Interviewer: The target is L-ectoine synthase from Bordetella avium: MIVRNVKDVIGTPDEVRTDTWVSRRVLLKKDKMGFSFHETTIFPGTRTHIHYKNHLEAVWCIEGDGSIETIADGKRYDLGPGVVYALNEHDEHWLCGGKEPLRVICVFNPPLTGQEVHDADGVYALPQAETA

The starting nanobody, numbered sequentially along its chain, is: QWQLVESGGGLVQAGGSLRLSCTASGFTVSRNFVGWYRQTAGNEREWVAFIAFNGKRIYADSVKGRFTISRDNAKNTVYLQMNSLKPEDTAVYYCAALDLSEGSRFHWGQGTPVTVSS

A model of the two together, with the target as the first chain:
Amino acid sequence: MIVRNVKDVIGTPDEVRTDTWVSRRVLLKKDKMGFSFHETTIFPGTRTHIHYKNHLEAVWCIEGDGSIETIADGKRYDLGPGVVYALNEHDEHWLCGGKEPLRVICVFNPPLTGQEVHDADGVYALPQAETA
Amino acid sequence: QWQLVESGGGLVQAGGSLRLSCTASGFTVSRNFVGWYRQTAGNEREWVAFIAFNGKRIYADSVKGRFTISRDNAKNTVYLQMNSLKPEDTAVYYCAALDLSEGSRFHWGQGTPVTVSS
Repeated sequence: MIVRNVKDVIGTPDEVRTDTWVSRRVLLKKDKMGFSFHETTIFPGTRTHIHYKNHLEAVWCIEGDGSIETIADGKRYDLGPGVVYALNEHDEHWLCGGKEPLRVICVFNPPLTGQEVHDADGVYALPQAETA
Repeated sequence: QWQLVESGGGLVQAGGSLRLSCTASGFTVSRNFVGWYRQTAGNEREWVAFIAFNGKRIYADSVKGRFTISRDNAKNTVYLQMNSLKPEDTAVYYCAALDLSEGSRFHWGQGTPVTVSS
């Protein structure tokens, strides 16, 4: 049995920060759950280009506001508490922060190792080498 | 222990300028996301400008080209230079810093009122 508090992830290598979001990776591939489990905050006013080619992701929005825009068809969906979206076709999209920090719970299948990074608009993410 | 103190608000004529200051204590502005929000009576706060820890500056469309956010790391202070002010810019302006240790919530300053008369 694994019990973790997300507060214990803050300031450790399992917390990944970029200029548009922060991710706190509370369960990873090494935990052998078959998925990874993260708390992510999307910063207000930001836009992040995302294309998870090797993972499916489900996202549960729990606090704040934002939007998601799918690139394939240009549709836009408002995000807020209770909204769930799933990238079940590896959907390329923009994830946009709104007026308040958008706090979400993310599930990835297959799980992340903690070293995965995607480009934030012109900024390299910090390496996550210790989490493997 | 995080504190944010705004100053520089006041009454100004349309087309005029103001510079707001936000001095931080308990944390370093250059290592955090710090920005400005504003609130008009009867409305929710709206985001105005943001400066990321890497120096990237982001503006709401309504203020782009008129407002400039900057910081002085030696003074641990963030500024909002507001030019070409309009009556619709009348609001209470709040400095906000994203506290990543508390579920990624903002700490707020007390607010500084700005009134733009026509």

Designer: All structures and binding effects here are inferred by computation, not observed in experiments.

Interviewer: Would S104A leave the nanobody binding any differently from the starting design?

Designer: No, essentially no differently, by prediction. This CDR3 serine hydrogen-bonds to target R24 and T41. Alanine gives up both bonds but still rests against T41, so the hydroxyl seems dispensable. The starting design remains our reference for comparison.

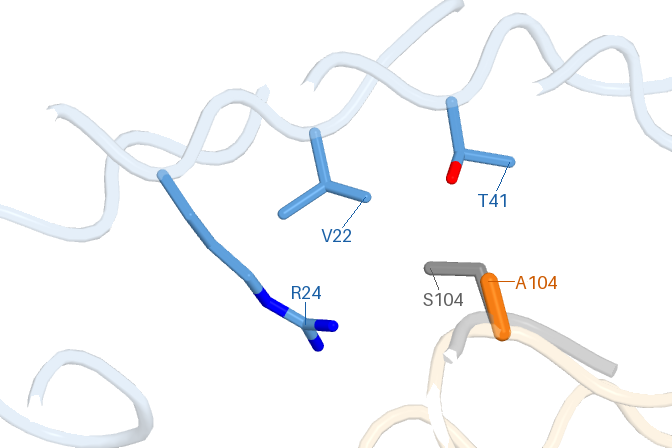
S104A, with the old side chain in gray, the new one in orange, and target V22, R24 and T41 in blue. Each close-up shows one of several predicted models, with close polar atoms joined by dashes; the discussion ignores those that don't recur across predictions.

Interviewer: What happens to binding in the N54S+G103L mutant?

Designer: It likely goes up a great deal, and this becomes the reference. In CDR2, N54 only grazes target D19, whereas serine hydrogen-bonds to it through both backbone and side chain. In CDR3, leucine reaches target K7, which glycine does not. This comparison alone cannot divide the credit.

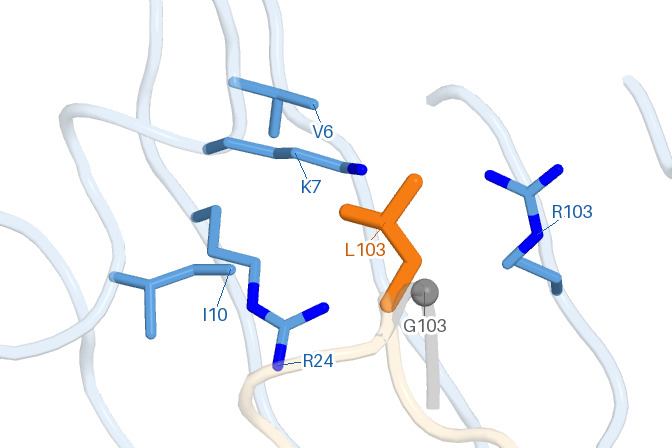
G103L beside target V6, K7, I10, R24 and R103.

Interviewer: Is the reversion S54N an upgrade?

Designer: No, a large predicted downgrade. Asparagine keeps a side-chain hydrogen bond to target D19, but the backbone bond disappears, as does binder A52's contact with D19. Since binder L103 is still present, the serine matters in its own right, perhaps because a smaller residue lets CDR2 settle closer.

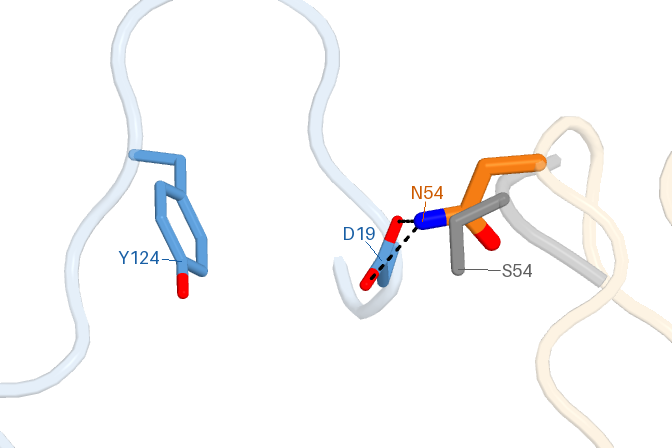
S54N with target D19 and Y124.

Interviewer: Would K56N bind any differently from the reference?

Designer: No, the prediction is much the same, so the reference stands. Asparagine turns a glancing CDR2 contact with target D19 into a hydrogen bond. Meanwhile, the binder's framework E44 loses its salt bridge to target K99, which may offset the gain.

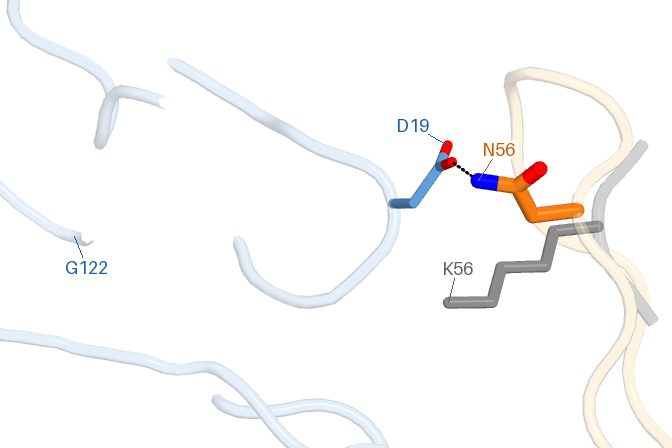
K56N with target D19 and G122.

Interviewer: What happens to binding with R105K?

Designer: It likely goes down. The CDR3 arginine forms a salt bridge with target E63, despite lying near the target's positively charged R103. Lysine keeps the charge but finds no lasting contact, suggesting that arginine's reach and broad charged tip are useful here.

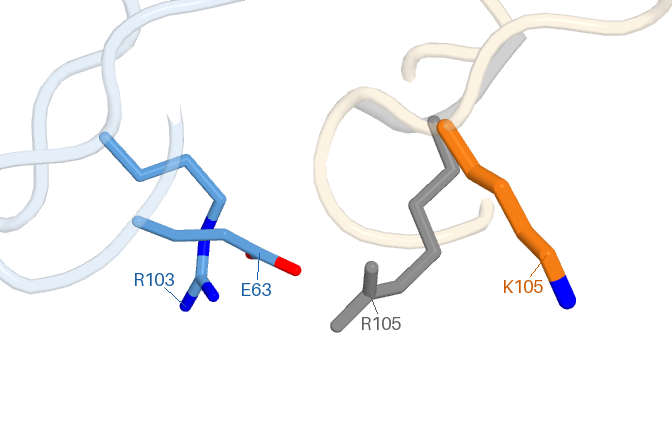
R105K with target E63 and R103.

Interviewer: Is S54G+S104G+R105K an upgrade?

Designer: No, more of a predicted sidegrade, and it is not kept. Binder G54 retains the backbone bond to target D19, G104 gives up the bonds to target R24 and T41, and K105 again lacks the salt bridge. Something apparently compensates for R105K, possibly a new hydrogen bond from binder L103's backbone to target R103.

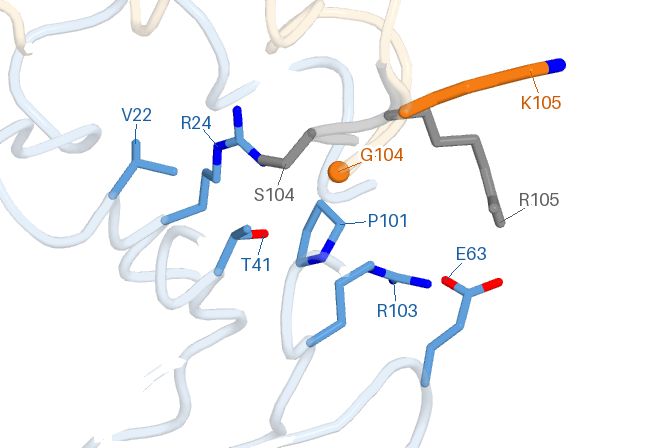
S104G and R105K with target R24, T41, E63 and R103.

Interviewer: Would F53M change how the nanobody binds?

Designer: Yes, it is predicted to bind slightly more strongly, and becomes the reference. The CDR2 methionine stays against target R17 and T18, while losing phenylalanine's contact with target F43 and backbone bond to D19. A flexible chain may fit more comfortably, but the contacts do not explain the gain.

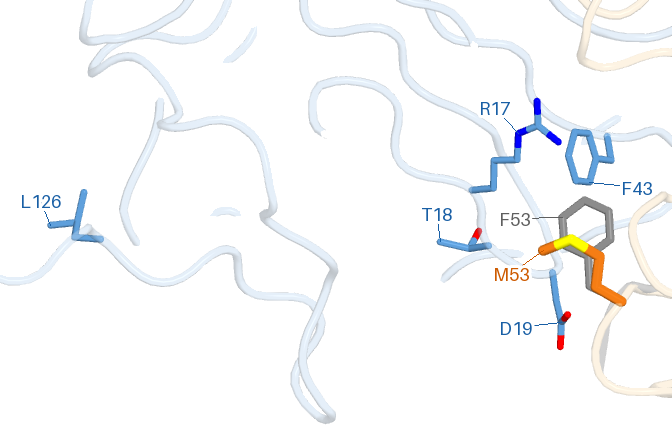
F53M with target R17, T18, D19 and F43.

Interviewer: What happens to binding in the F33Y mutant?

Designer: It likely stays put, and F33 is retained. Either CDR1 ring lies against target F43, P44 and T46. Tyrosine adds a hydrogen bond to the P44 backbone, but binder R105 loses its salt bridge to target E63, perhaps an even exchange.

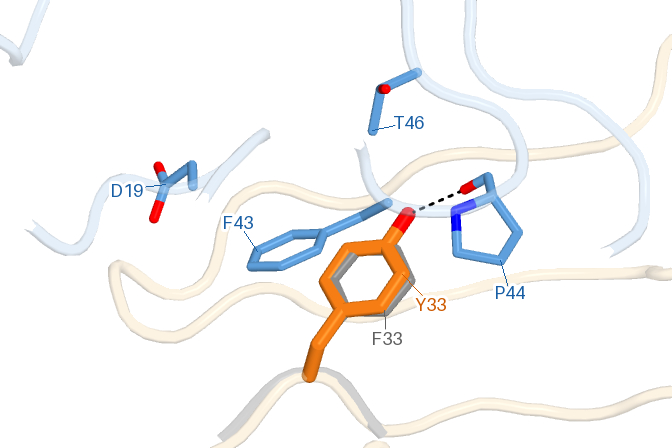
F33Y with target F43, P44 and T46.

Interviewer: Is F33W+L98V+S104L an upgrade?

Designer: No, a steep downgrade in the predictions. Tryptophan loses target T46, and the shorter valine in CDR3 no longer reaches target P101. Binder L104 exchanges serine's hydrogen bonds for broader packing against target V22, R24 and T41. Binder S54 also loses its backbone bond to target D19, so the combined size changes may shift the fit.

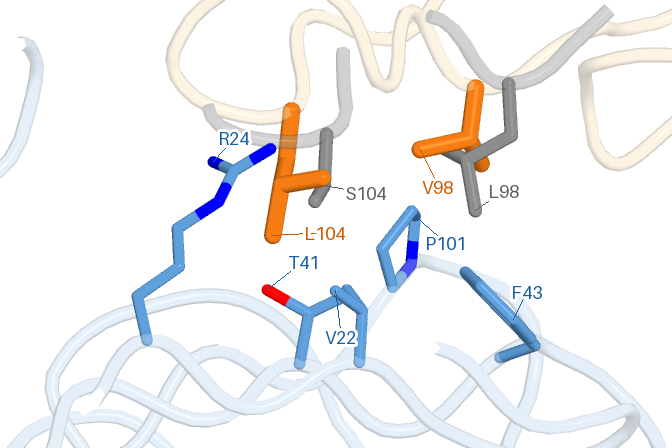
S104L and L98V with target V22, R24, T41, F43 and P101.

Interviewer: Would F33I+S54Y+F106R bind any differently from the reference?

Designer: Yes, more weakly, as modelled. Isoleucine keeps target F43 but loses P44 and T46. Tyrosine leans on target T18 and D19, without serine's side-chain bond. In CDR3, arginine gains a salt bridge to target E100 but leaves P44. Losing aromatic cover around that proline is a plausible cost, though no mutation is isolated.

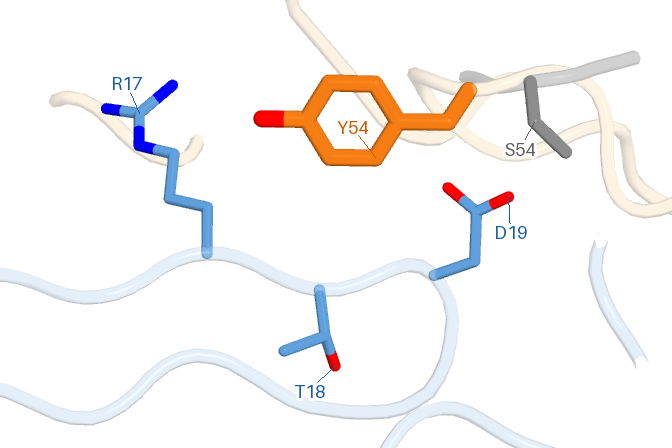
S54Y with target R17, T18 and D19.

Interviewer: What happens to binding with K56N+S101D+S104A?

Designer: It likely goes up, making this the reference. In CDR3, S101 only skims target I10, whereas aspartate forms a salt bridge with target R17. Binder N56 hydrogen-bonds to target D19, and A104 keeps its contact with target T41. The backbones of binder L100 and E102 also gain bonds to target R17 and R24, respectively. K56N and S104A are each neutral on earlier references, which points to the aspartate without proving it acts alone.

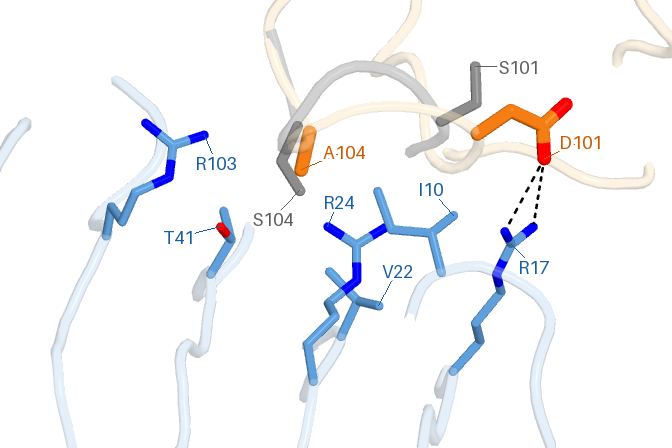
S104A and S101D with target I10, R17, R24 and T41.

Interviewer: Is A52K+N56H+I58T an upgrade?

Designer: No, these CDR2 mutations make a major predicted downgrade. Lysine touches target D19, as alanine does, without forming a salt bridge. Histidine loses the hydrogen bond to D19, and threonine loses isoleucine's contact with target T46. Crowding near the aspartate and reduced nonpolar contact could both contribute.

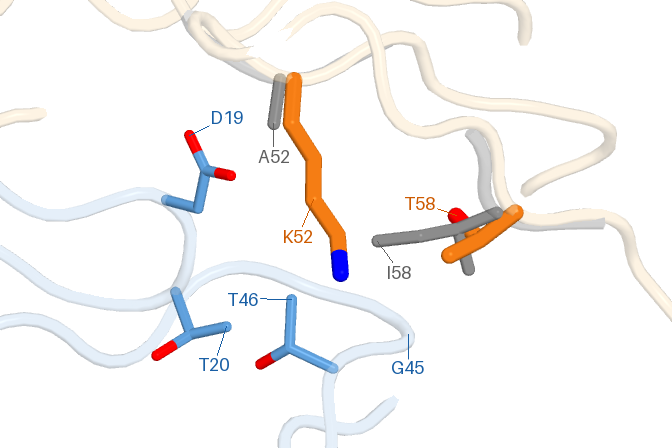
A52K and I58T with target D19, G45 and T46.

Interviewer: Would I58N+L98Y+F106L bind any differently?

Designer: Yes, far more weakly, by prediction. Asparagine only brushes target T46, where isoleucine sits snugly. Tyrosine adds contact with target P44, while leucine at binder position 106 gives it up. Binder F33, F50 and M53 also lose contacts, suggesting a disturbance that spreads across the loops.

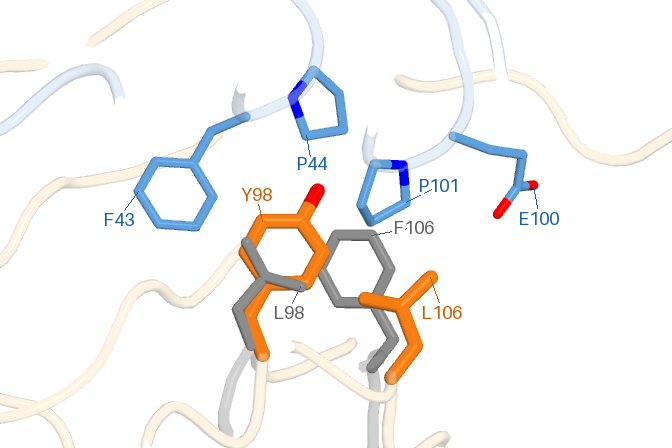
L98Y and F106L with target F43, P44 and P101.

Interviewer: What happens to binding with F106L alone?

Designer: It likely stays put, and the reference is unchanged. Leucine keeps target P101 and loses P44, while binder N56 and R57 pick up contacts with the target's C-terminal tail. The ring seems dispensable, so the previous mutant's decline probably involves I58N, L98Y or the combination.

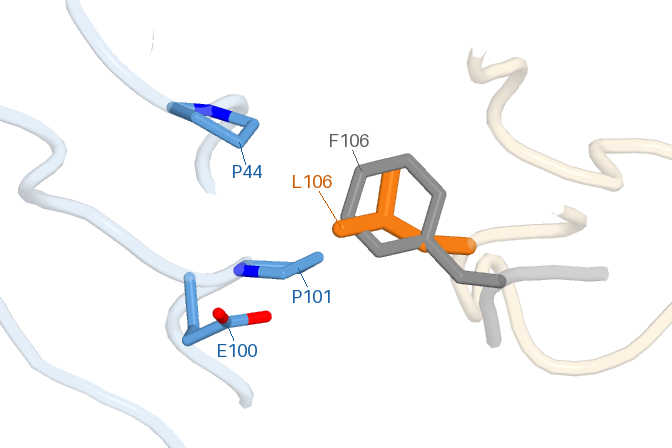
F106L with target P44, E100 and P101.

Interviewer: Is L100Q+F106K an upgrade?

Designer: No, a severe computed downgrade, and the mutant cannot be placed reliably on the target. In the reference, CDR3's L100 nestles against target R17, V22 and F43, while F106 covers target P44 and P101. Polar replacements probably suit these largely nonpolar surfaces poorly, but their contacts are unknown.

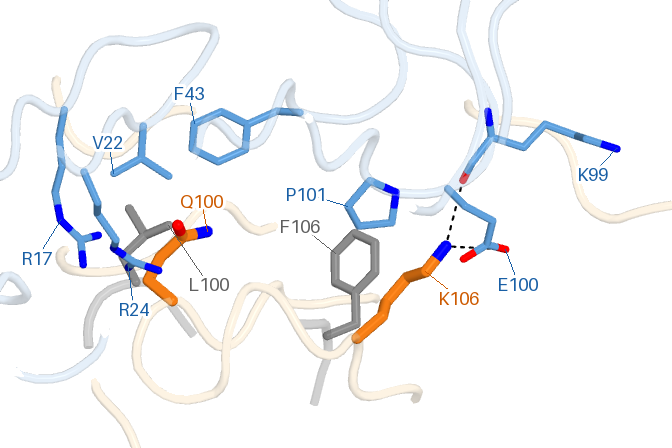
L100Q and F106K with target R17, V22, F43 and P101.

Interviewer: Would F50N+M53V bind any differently from the reference?

Designer: Yes, it is expected to bind much more weakly. In CDR2, asparagine replaces a ring lying against target P44 with a hydrogen bond to that residue's backbone. The short, branched valine loses methionine's contacts with target R17 and T18. The new bond apparently cannot repay the lost packing, though either mutation could dominate.

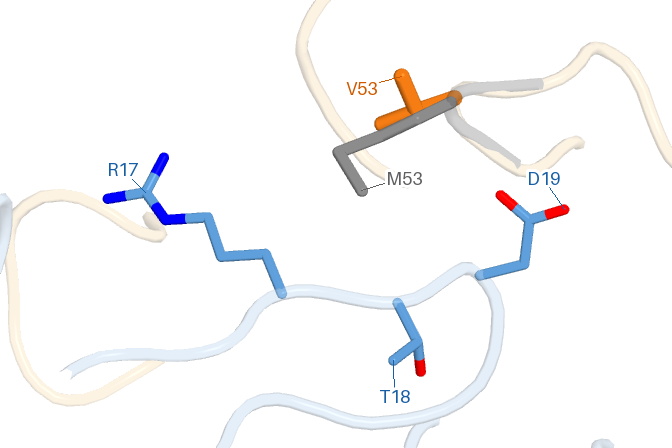
M53V with target R17, T18 and D19.

Interviewer: What happens to binding in the D101Q mutant?

Designer: It likely goes down. Neutral glutamine loses the salt bridge and only grazes target I10 and R17, while binder M53 slips off target T18. This single mutation supports the idea that a negative charge facing R17 is useful.

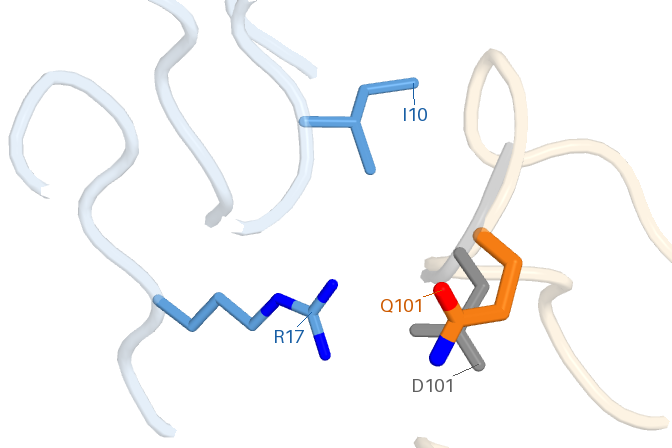
D101Q with target I10 and R17.

Interviewer: Is F33V+F50E+L98F an upgrade?

Designer: No, it is modelled as a large downgrade. Valine keeps target F43 but loses P44 and T46, and glutamate makes little contact where binder F50 meets target P44. Binder F98 gains target T41 as binder A104 loses it. Removing two rings and placing an acid near target D19 may both hurt, but their effects cannot be separated.

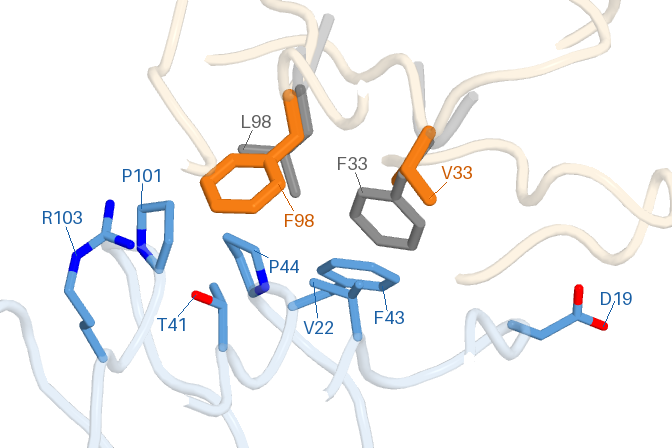
L98F and F33V with target T41, F43, P44 and P101.

Interviewer: Which design comes out best overall?

Designer: The one carrying F53M+N54S+K56N+S101D+G103L+S104A. It is predicted to bind far better than the starting design, with a confidently modelled interface. Its sequence is: QWQLVESGGGLVQAGGSLRLSCTASGFTVSRNFVGWYRQTAGNEREWVAFIAMSGNRIYADSVKGRFTISRDNAKNTVYLQMNSLKPEDTAVYYCAALDLDELARFHWGQGTPVTVSS

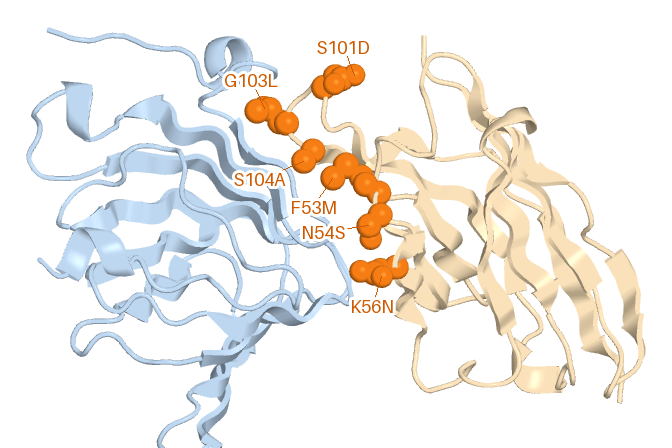
The final complex, with the target in pale blue, the binder in pale orange, and side chains that differ from the start as orange spheres.

Interviewer: What does this target want from a binder?

Designer: The predictions favor nonpolar cover over target V22, F43, P44, T46 and P101. The binder supplies it through phenylalanines at 33 and 50, aliphatic side chains at 58, 98 and 100, and phenylalanine or leucine at 106. Tyrosine also serves at 33. Much of this evidence comes from combined mutations, so the patch is better supported than any individual position.

Around that patch, they favor a small residue at binder 54 whose backbone can bond to target D19, with serine far ahead of asparagine. They also favor aspartate at binder 101 facing target R17, arginine at binder 105 facing target E63 and, slightly, methionine at binder 53. Serine and alanine do about equally well at binder 104.

They disfavor combinations that shrink the nonpolar core or make it polar, and those that put bulky residues at binder 52 or 54. An extra hydrogen bond alone, as with K56N or F33Y, is no assurance of stronger predicted binding.